The target was a TlpA family protein disulfide reductase from Alphaproteobacteria.

Target sequence: MARFKLAAPRKPMPDLEFLDADDKPMHLADLTGKVRLINLWATWCAPCVKEMPSLDRLQAALPKDQFLVLPISLDGPSKAKVAPFYRERKLDHLGIYFDKGRKAMSVLDVSLLPTSILVDRGGREVGRLEGDADWDAPEAIALIKAAM

Starting antibody Fv, with VH and VL each numbered sequentially: VH: EVQLQESGPSLVKPSQTLSLTCSVTGDSVTSNYWSWIRKFPGNKLEYMGYIDSKGDTHYHPSLKSRISITRDTSKNQYYLQLNSVTTEDTATYYCARVQLYYWGQGTSVTVSS VL: DIVLTQSPATLSVTPGDSVSLSCRASQSEDPAVHWYQQKSHESPRLLIKYTDKLGSGIPSRFSGSGSGTDFTLSINSVETEDFGMYFCQQPSEYLSTFGGGTKLEIK

A model of the two together, with the target as the first chain:
Amino acid sequence: MARFKLAAPRKPMPDLEFLDADDKPMHLADLTGKVRLINLWATWCAPCVKEMPSLDRLQAALPKDQFLVLPISLDGPSKAKVAPFYRERKLDHLGIYFDKGRKAMSVLDVSLLPTSILVDRGGREVGRLEGDADWDAPEAIALIKAAM
Amino acid sequence: EVQLQESGPSLVKPSQTLSLTCSVTGDSVTSNYWSWIRKFPGNKLEYMGYIDSKGDTHYHPSLKSRISITRDTSKNQYYLQLNSVTTEDTATYYCARVQLYYWGQGTSVTVSS
Amino acid sequence: DIVLTQSPATLSVTPGDSVSLSCRASQSEDPAVHWYQQKSHESPRLLIKYTDKLGSGIPSRFSGSGSGTDFTLSINSVETEDFGMYFCQQPSEYLSTFGGGTKLEIK
Repeated sequence: MARFKLAAPRKPMPDLEFLDADDKPMHLADLTGKVRLINLWATWCAPCVKEMPSLDRLQAALPKDQFLVLPISLDGPSKAKVAPFYRERKLDHLGIYFDKGRKAMSVLDVSLLPTSILVDRGGREVGRLEGDADWDAPEAIALIKAAM
Repeated sequence: EVQLQESGPSLVKPSQTLSLTCSVTGDSVTSNYWSWIRKFPGNKLEYMGYIDSKGDTHYHPSLKSRISITRDTSKNQYYLQLNSVTTEDTATYYCARVQLYYWGQGTSVTVSS
Repeated sequence: DIVLTQSPATLSVTPGDSVSLSCRASQSEDPAVHWYQQKSHESPRLLIKYTDKLGSGIPSRFSGSGSGTDFTLSINSVETEDFGMYFCQQPSEYLSTFGGGTKLEIK
């Protein structure tokens, strides 16, 4: 967590259109009311893959009515990789989401994978972390709870 | 600013072990994934393997019987060993951080009797 | 095994020309490629990451595009410092794959 960069002051997140597991459009702005951890990742990104089990455990450790991990995959039109990846690694608590039109990195001003962005209930960025982390570590959970 | 520098011999005899060092500044060898890449005469690049932040390694299948990547966290260095070299191992060797945004300058190694 | 095929092998141009370099993947399941420039006696330099994102400090005359198996690096109005080798790379969880390269040379 030492690499977590606080946004001071918190600023509104831009809206992002992305896709759920059934290719239905979703908008980040429509998820107001939950603390969100947005994670940009891909199956071809080794540090992304390394941290995914800790994100699953983080989601399992916190109430789903108050907190949502959004692992948005940049695997593009080749969605066939992500579902087997979840099964193989037993990611039972994370949803499956996809970037639409390769826009997520530019809209969210992300230059490196993985990048995780913590968003408060009102849709403002609390901060972000570039690179992988152990998201179920006590300091990570404390950071998430402080935004809840 | 992350910087990587290769060091080691420029000439190795066939059947010997090639040993190279990568010195890292501006980052820790335990914080990221660290790789070795080589460029053959004729400009073909080969990704040889990497060591992850926990010290676990992953190697190209064609090299798996001969390659070893290790690290020394106290020196902030990681290493390549390639056993039983032949003239076909003549190349420029690069160290690089995974996602390959940061590369060393490269070191030229010739395998010749 | 993913194979990246770059074409042409050599491209001869005059400064001021606009050019496109091709990278084709043997499989369609990894849609992202990175592009690198390597001048003589230098290490590779990242130009384009994740198919279409400009690398830090890279001039805007460089751009990337593509999807599926077909990827393109474009250089708008080639400058004299742009001559050299260009490589595409497809990242992987375990091992990355490089294309064979395209040499951009002065006509």

Every structure and binding change described here came from a computer prediction, and none was measured.

The first candidate carried VH Y33E, replacing a CDR-H1 tyrosine that rested against target A46, P47 and K50. It ranked worse than the starting design, which remained the reference. No reliable pose emerged, but glutamate probably covered this largely nonpolar helical patch less well than a ring.

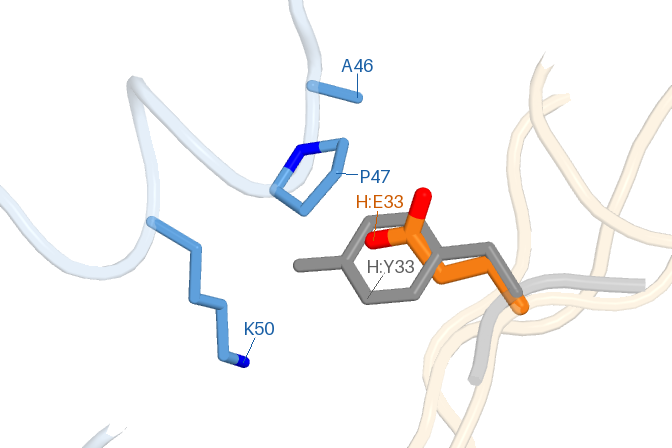
VH Y33E overlaid on the earlier pose near target A46, P47 and K50, with the old side chain gray, the new one orange and the target blue. Each close-up shows one of several predicted models, with close polar atoms joined by dashes; the text goes by what most predictions agree on, which may be fewer bonds.

Next came VL Y50F and D52E in CDR-L2. The tyrosine lay against target W44, M105 and L113 and hydrogen-bonded to the L113 backbone, while the aspartate grazed R102. Computed binding went down, and the pose was uncertain. Losing the tyrosine hydroxyl may have mattered, though neither substitution was tested alone.

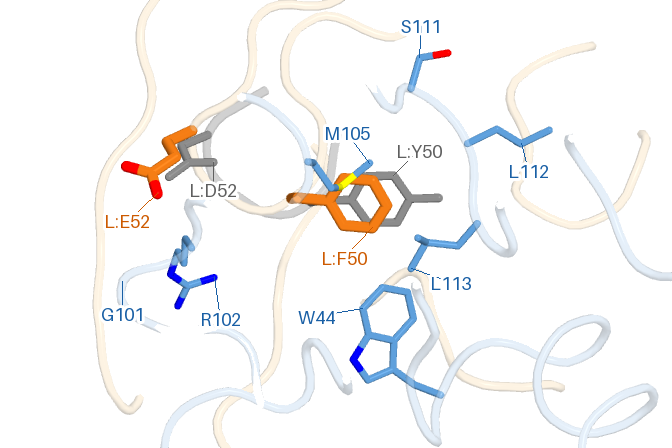
VL Y50F and D52E overlaid on the earlier pose near target W44, R102 and L113.

VH Q99A was combined with VL K49F and Y50I. The glutamine and tyrosine had both hydrogen-bonded to the target's L113 backbone, and the lysine to that of S111. This candidate scored below the reference and had no dependable pose. None of the new side chains could form hydrogen bonds, a plausible handicap beside exposed backbone.

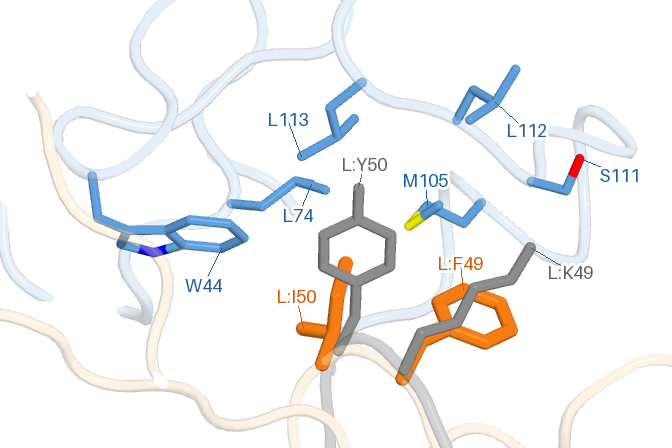
VL Y50I and K49F with target W44, S111 and L113.

VH S53N changed a CDR-H2 serine that only brushed target K50. The result was a predicted loss. The complex could not be modelled with confidence, and so faint an original contact offered no explanation.

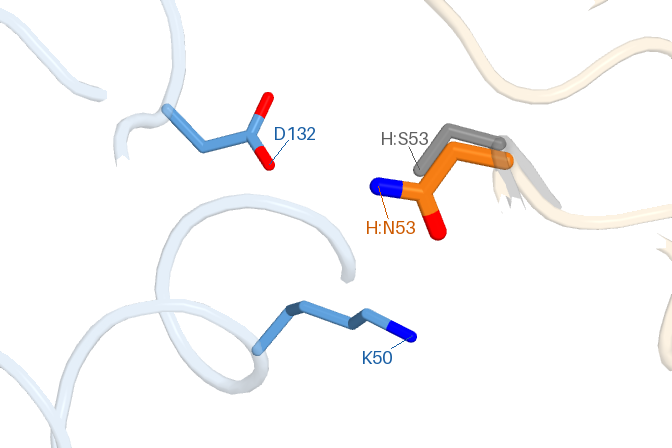
VH S53N overlaid on the earlier pose near target K50 and D132.

Another candidate paired VH Y33W, at the ring facing target A46, P47 and K50, with VL Y94D, where tyrosine skimmed R89. Computed binding went up sharply, making this the reference. The tryptophan kept all three contacts and added a hydrogen bond to target D132, while VL D94 made no lasting contact. VH S31 also reached target R3, although VH Q99 lost its bond to L113. An indole offers both a broad face and a hydrogen bond donor, which may have suited this site, but the credit belonged to the pair.

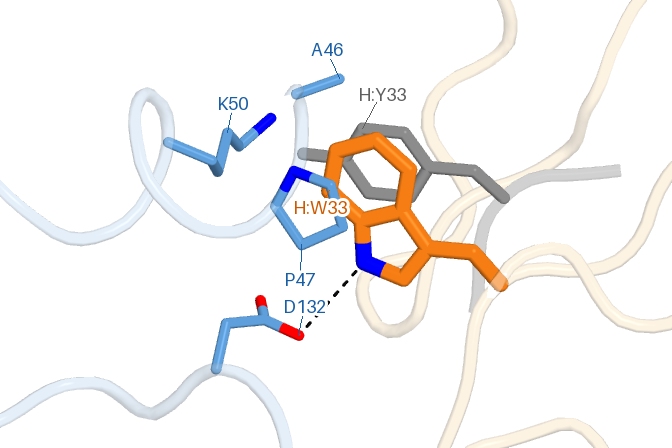
VH Y33W with target A46, P47, K50 and D132.

VL Y50D replaced the tyrosine that now touched target W44, M105, L112 and L113 and still bonded to the L113 backbone. It ranked far worse, without a trustworthy pose. A short, charged side chain was presumably a poor match for these hydrophobic neighbors.

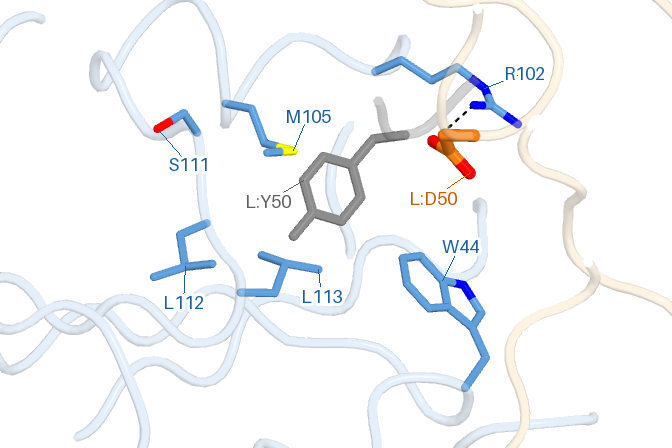
VL Y50D with target W44, M105, L112 and L113.

VL Y50M changed the same tyrosine, alongside VL P91A at a proline that leaned on target W44. The predicted loss was large, and the binding mode unresolved. Removing two rings from around W44 may have left it poorly enclosed.

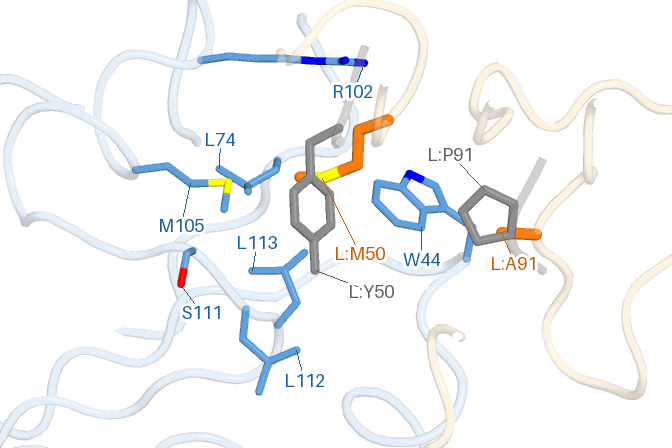
VL Y50M and P91A with target W44, M105 and L113.

VH Y101F removed the hydroxyl from a CDR-H3 tyrosine with no stable target contact. This candidate was predicted to bind better and became the reference. The phenylalanine settled against target L112, which VH L100 no longer touched, and VH Q99 traded its P47 contact for the backbone bond to L113. The less polar ring probably sat more comfortably beside leucine.

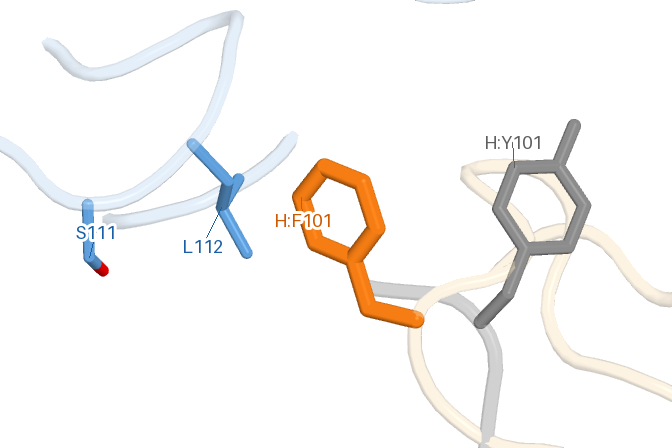
VH Y101F with target S111 and L112.

VL Y50M was then paired with VL D30W, changing the tyrosine beside target W44, M105, L112 and L113 and an aspartate at the fringe of W44 and D75. Computed binding fell steeply. Methionine touched only target W44 and L74, tryptophan merely grazed K81, and nearby VL contacts with R102 and S111 disappeared. The missing ring and backbone bond likely contributed.

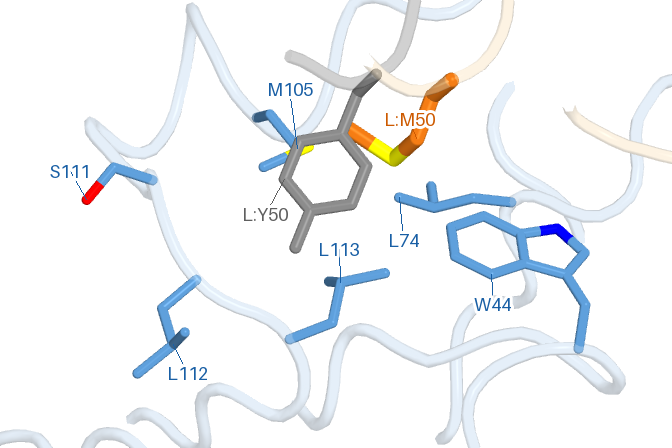
VL Y50M with target W44, L74, M105 and L113.

The next candidate combined VH D52T with VL E29D and Y50W. The old residues had, respectively, formed a salt bridge with target K50, brushed K81 and bonded to the L113 backbone. It scored far below the reference. VL D29 gained a salt bridge with K81, but threonine lost K50. Tryptophan bonded to the S111 backbone instead of L113, while neighboring VL residues lost bonds to S111 and R102, suggesting that the larger ring disturbed its surroundings.

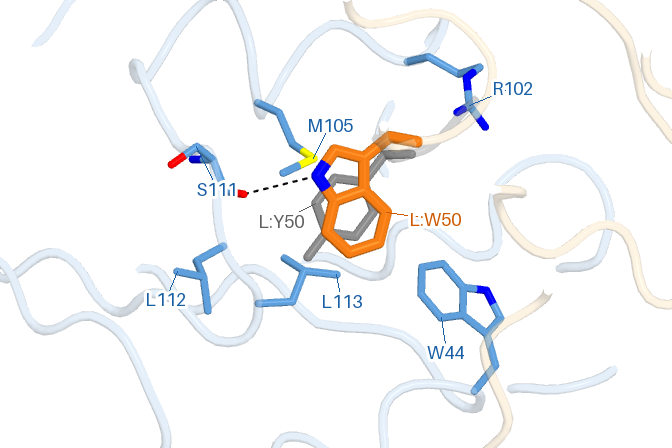
VL Y50W with target W44, R102, S111 and L113.

VL S92A and E93M altered two CDR-L3 residues whose backbones bonded to that of target W44; the glutamate also touched V49 and formed a salt bridge with R89. The pair ranked worse. Methionine lay against target A46 and V49, but both backbone bonds and the salt bridge were gone. The added nonpolar contact apparently did not compensate.

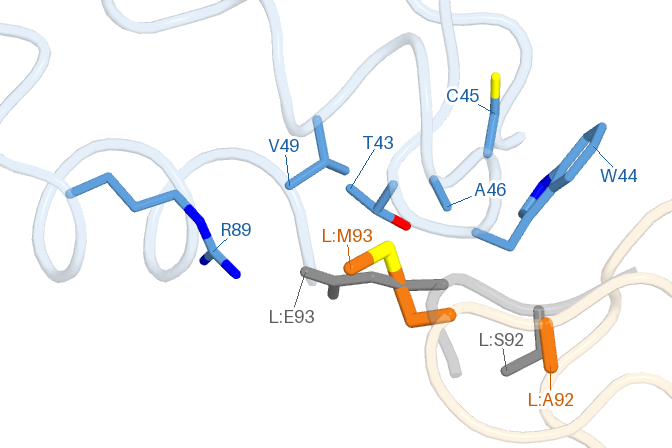
VL E93M and S92A with target W44, A46, V49 and R89.

VH Y50F, at a tyrosine just within reach of target A46, came with VL K49H and D52E, at residues bonded to the S111 backbone and salt-bridged to R102. A large predicted loss followed. Phenylalanine made no persistent contact, and histidine touched S111 without the hydrogen bond. Glutamate kept the salt bridge, but VL T51 and K53 lost their hold on R102, so a disturbed polar network may have been responsible.

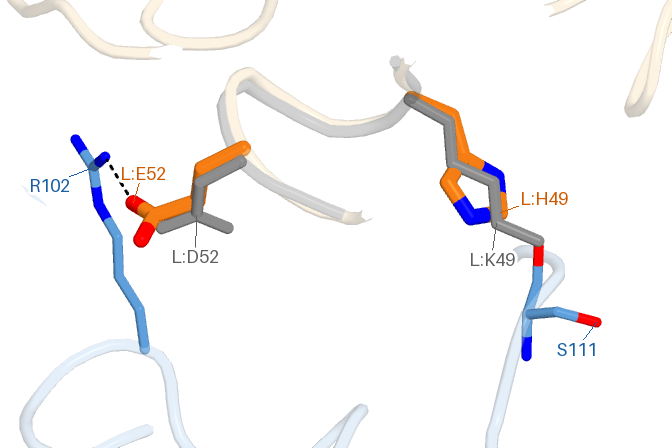
VL K49H and D52E with target R102 and S111.

VH D52E was tried with VL E29D and P31G. The aspartate had been salt-bridged to target K50, the glutamate had skimmed K81, and the proline had rested on W44. Computed binding went up, and all three were carried into a new reference. VH E52 kept its salt bridge and added close contact with K50, while VL D29 paired with K81. Glycine made little contact, but neighboring VL D30 now engaged target W44, D75 and G76. A more flexible CDR-L1 may have fitted more closely, though no substitution was isolated.

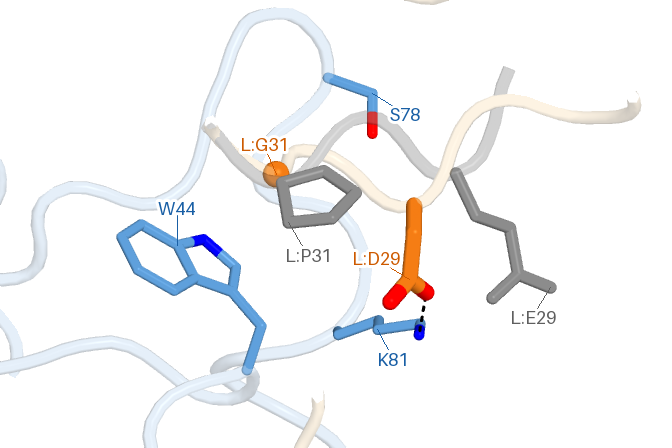
VL E29D and P31G with target W44, S78 and K81.

VL D29T, K53M and E93L replaced three charged residues that had bonded to target K81, the R102 backbone and R89, respectively. The candidate was predicted to bind worse. Threonine left K81 to VL D30, which lost bonds to the K79 and A80 backbone. Methionine met target M105, and leucine met W44, A46 and V49, but these contacts seemingly did not offset the combined polar losses.

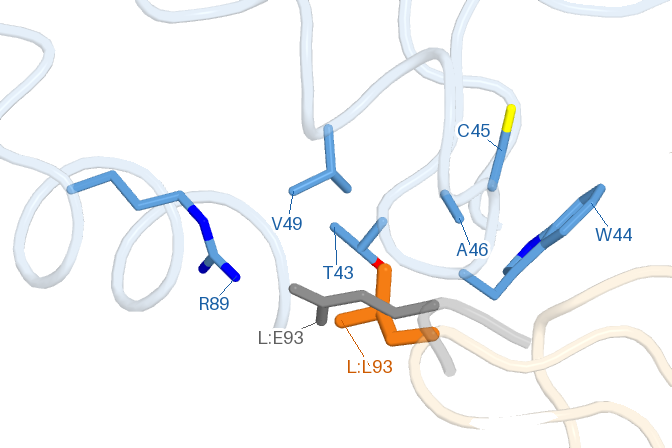
VL E93L with target W44, A46, V49 and R89.

VH E52H and VL D29F changed the acidic partners of target K50 and K81. This pair scored below the reference. Histidine still touched K50, and phenylalanine only grazed G76 and P77. Neither could form a salt bridge with lysine, the likeliest explanation.

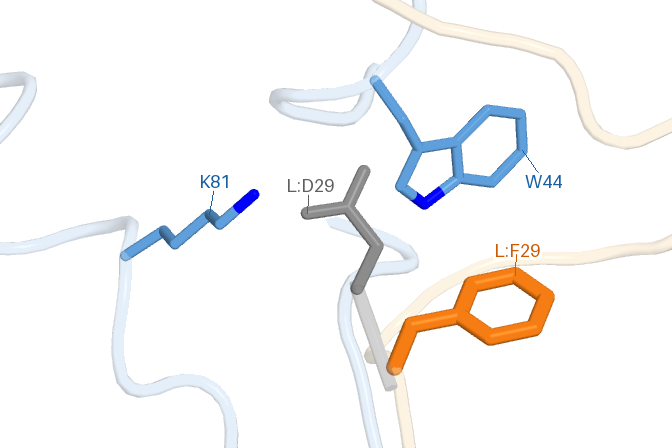
VL D29F with target W44 and K81.

VH V98A, at a valine in faint contact with target P47, accompanied VL E93S, at the glutamate engaging V49 and R89. Computed binding stayed about level, and the reference was kept. Alanine made no lasting contact, while serine lay against target W44 and formed a backbone bond with it. The R89 salt bridge therefore appeared replaceable in this setting.

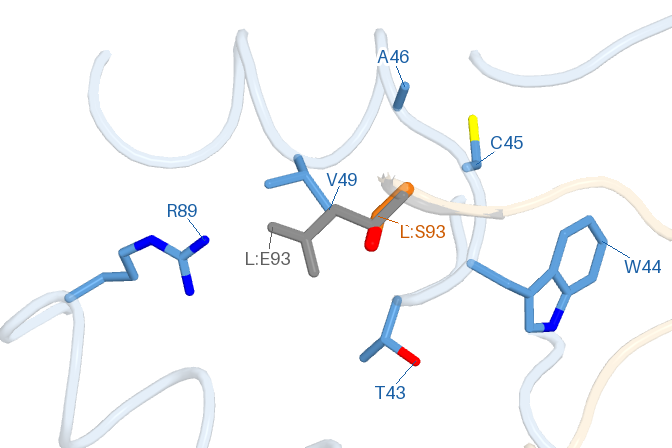
VL E93S with target W44, V49 and R89.

VL D29I, G31I and K53E replaced the partner of target K81, the glycine near W44 and G76, and the lysine bonded to the R102 backbone. The candidate ranked far worse. The K81 and R102 bonds vanished, the new residues made marginal contacts at most, and VL D30 lost bonds to G76 and A80. Isoleucine may have hindered the close fit of CDR-L1, and glutamate could not donate a hydrogen bond as lysine had.

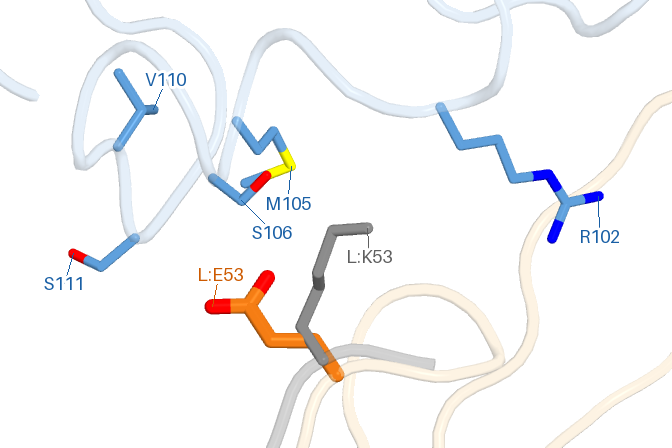
VL K53E with target R102, M105, V110 and S111.

The best design carried VH Y33W, D52E and Y101F with VL E29D, P31G and Y94D. It had a confidently modelled interface and was predicted to bind far better than the starting antibody.

Final sequence: VH: EVQLQESGPSLVKPSQTLSLTCSVTGDSVTSNWWSWIRKFPGNKLEYMGYIESKGDTHYHPSLKSRISITRDTSKNQYYLQLNSVTTEDTATYYCARVQLFYWGQGTSVTVSS VL: DIVLTQSPATLSVTPGDSVSLSCRASQSDDGAVHWYQQKSHESPRLLIKYTDKLGSGIPSRFSGSGSGTDFTLSINSVETEDFGMYFCQQPSEDLSTFGGGTKLEIK

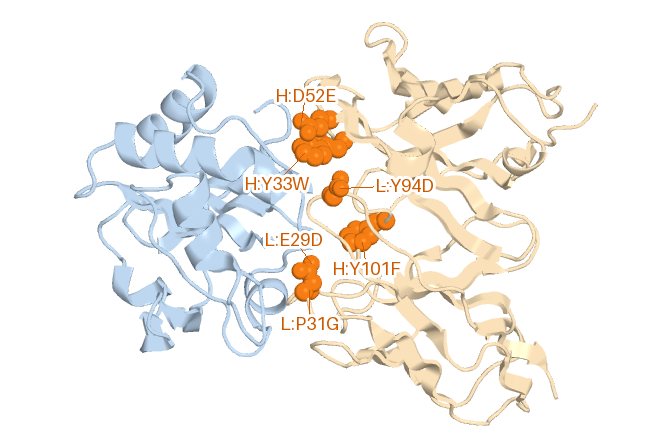
The final complex, with the target pale blue, the binder pale orange and side chains that differ from the start as orange spheres.

For this target, the predictions favored two aromatic anchors: tryptophan at VH 33, covering target A46, P47 and K50 and bonding to D132, and tyrosine at VL 50, meeting W44, M105, L112 and L113. Every candidate that replaced that tyrosine ranked worse, although only aspartate was tested alone. Phenylalanine was preferred to tyrosine at VH 101, though its L112 contact was not evident in the final model.

Around these anchors, the predictions favored acidic residues at VH 52, VL 29 and VL 52, facing target K50, K81 and R102. The best design also kept hydrogen bond donors at VH 99, VL 49 and VL 53 for the target backbone, and had glycine at VL 31, beside an aspartate at VL 30 that gripped the target's D75 to A80 loop. VL 93 appeared to tolerate serine. The changes to avoid, by these predictions, were acids in place of the aromatic anchors and trading several polar bonds for hydrophobic bulk.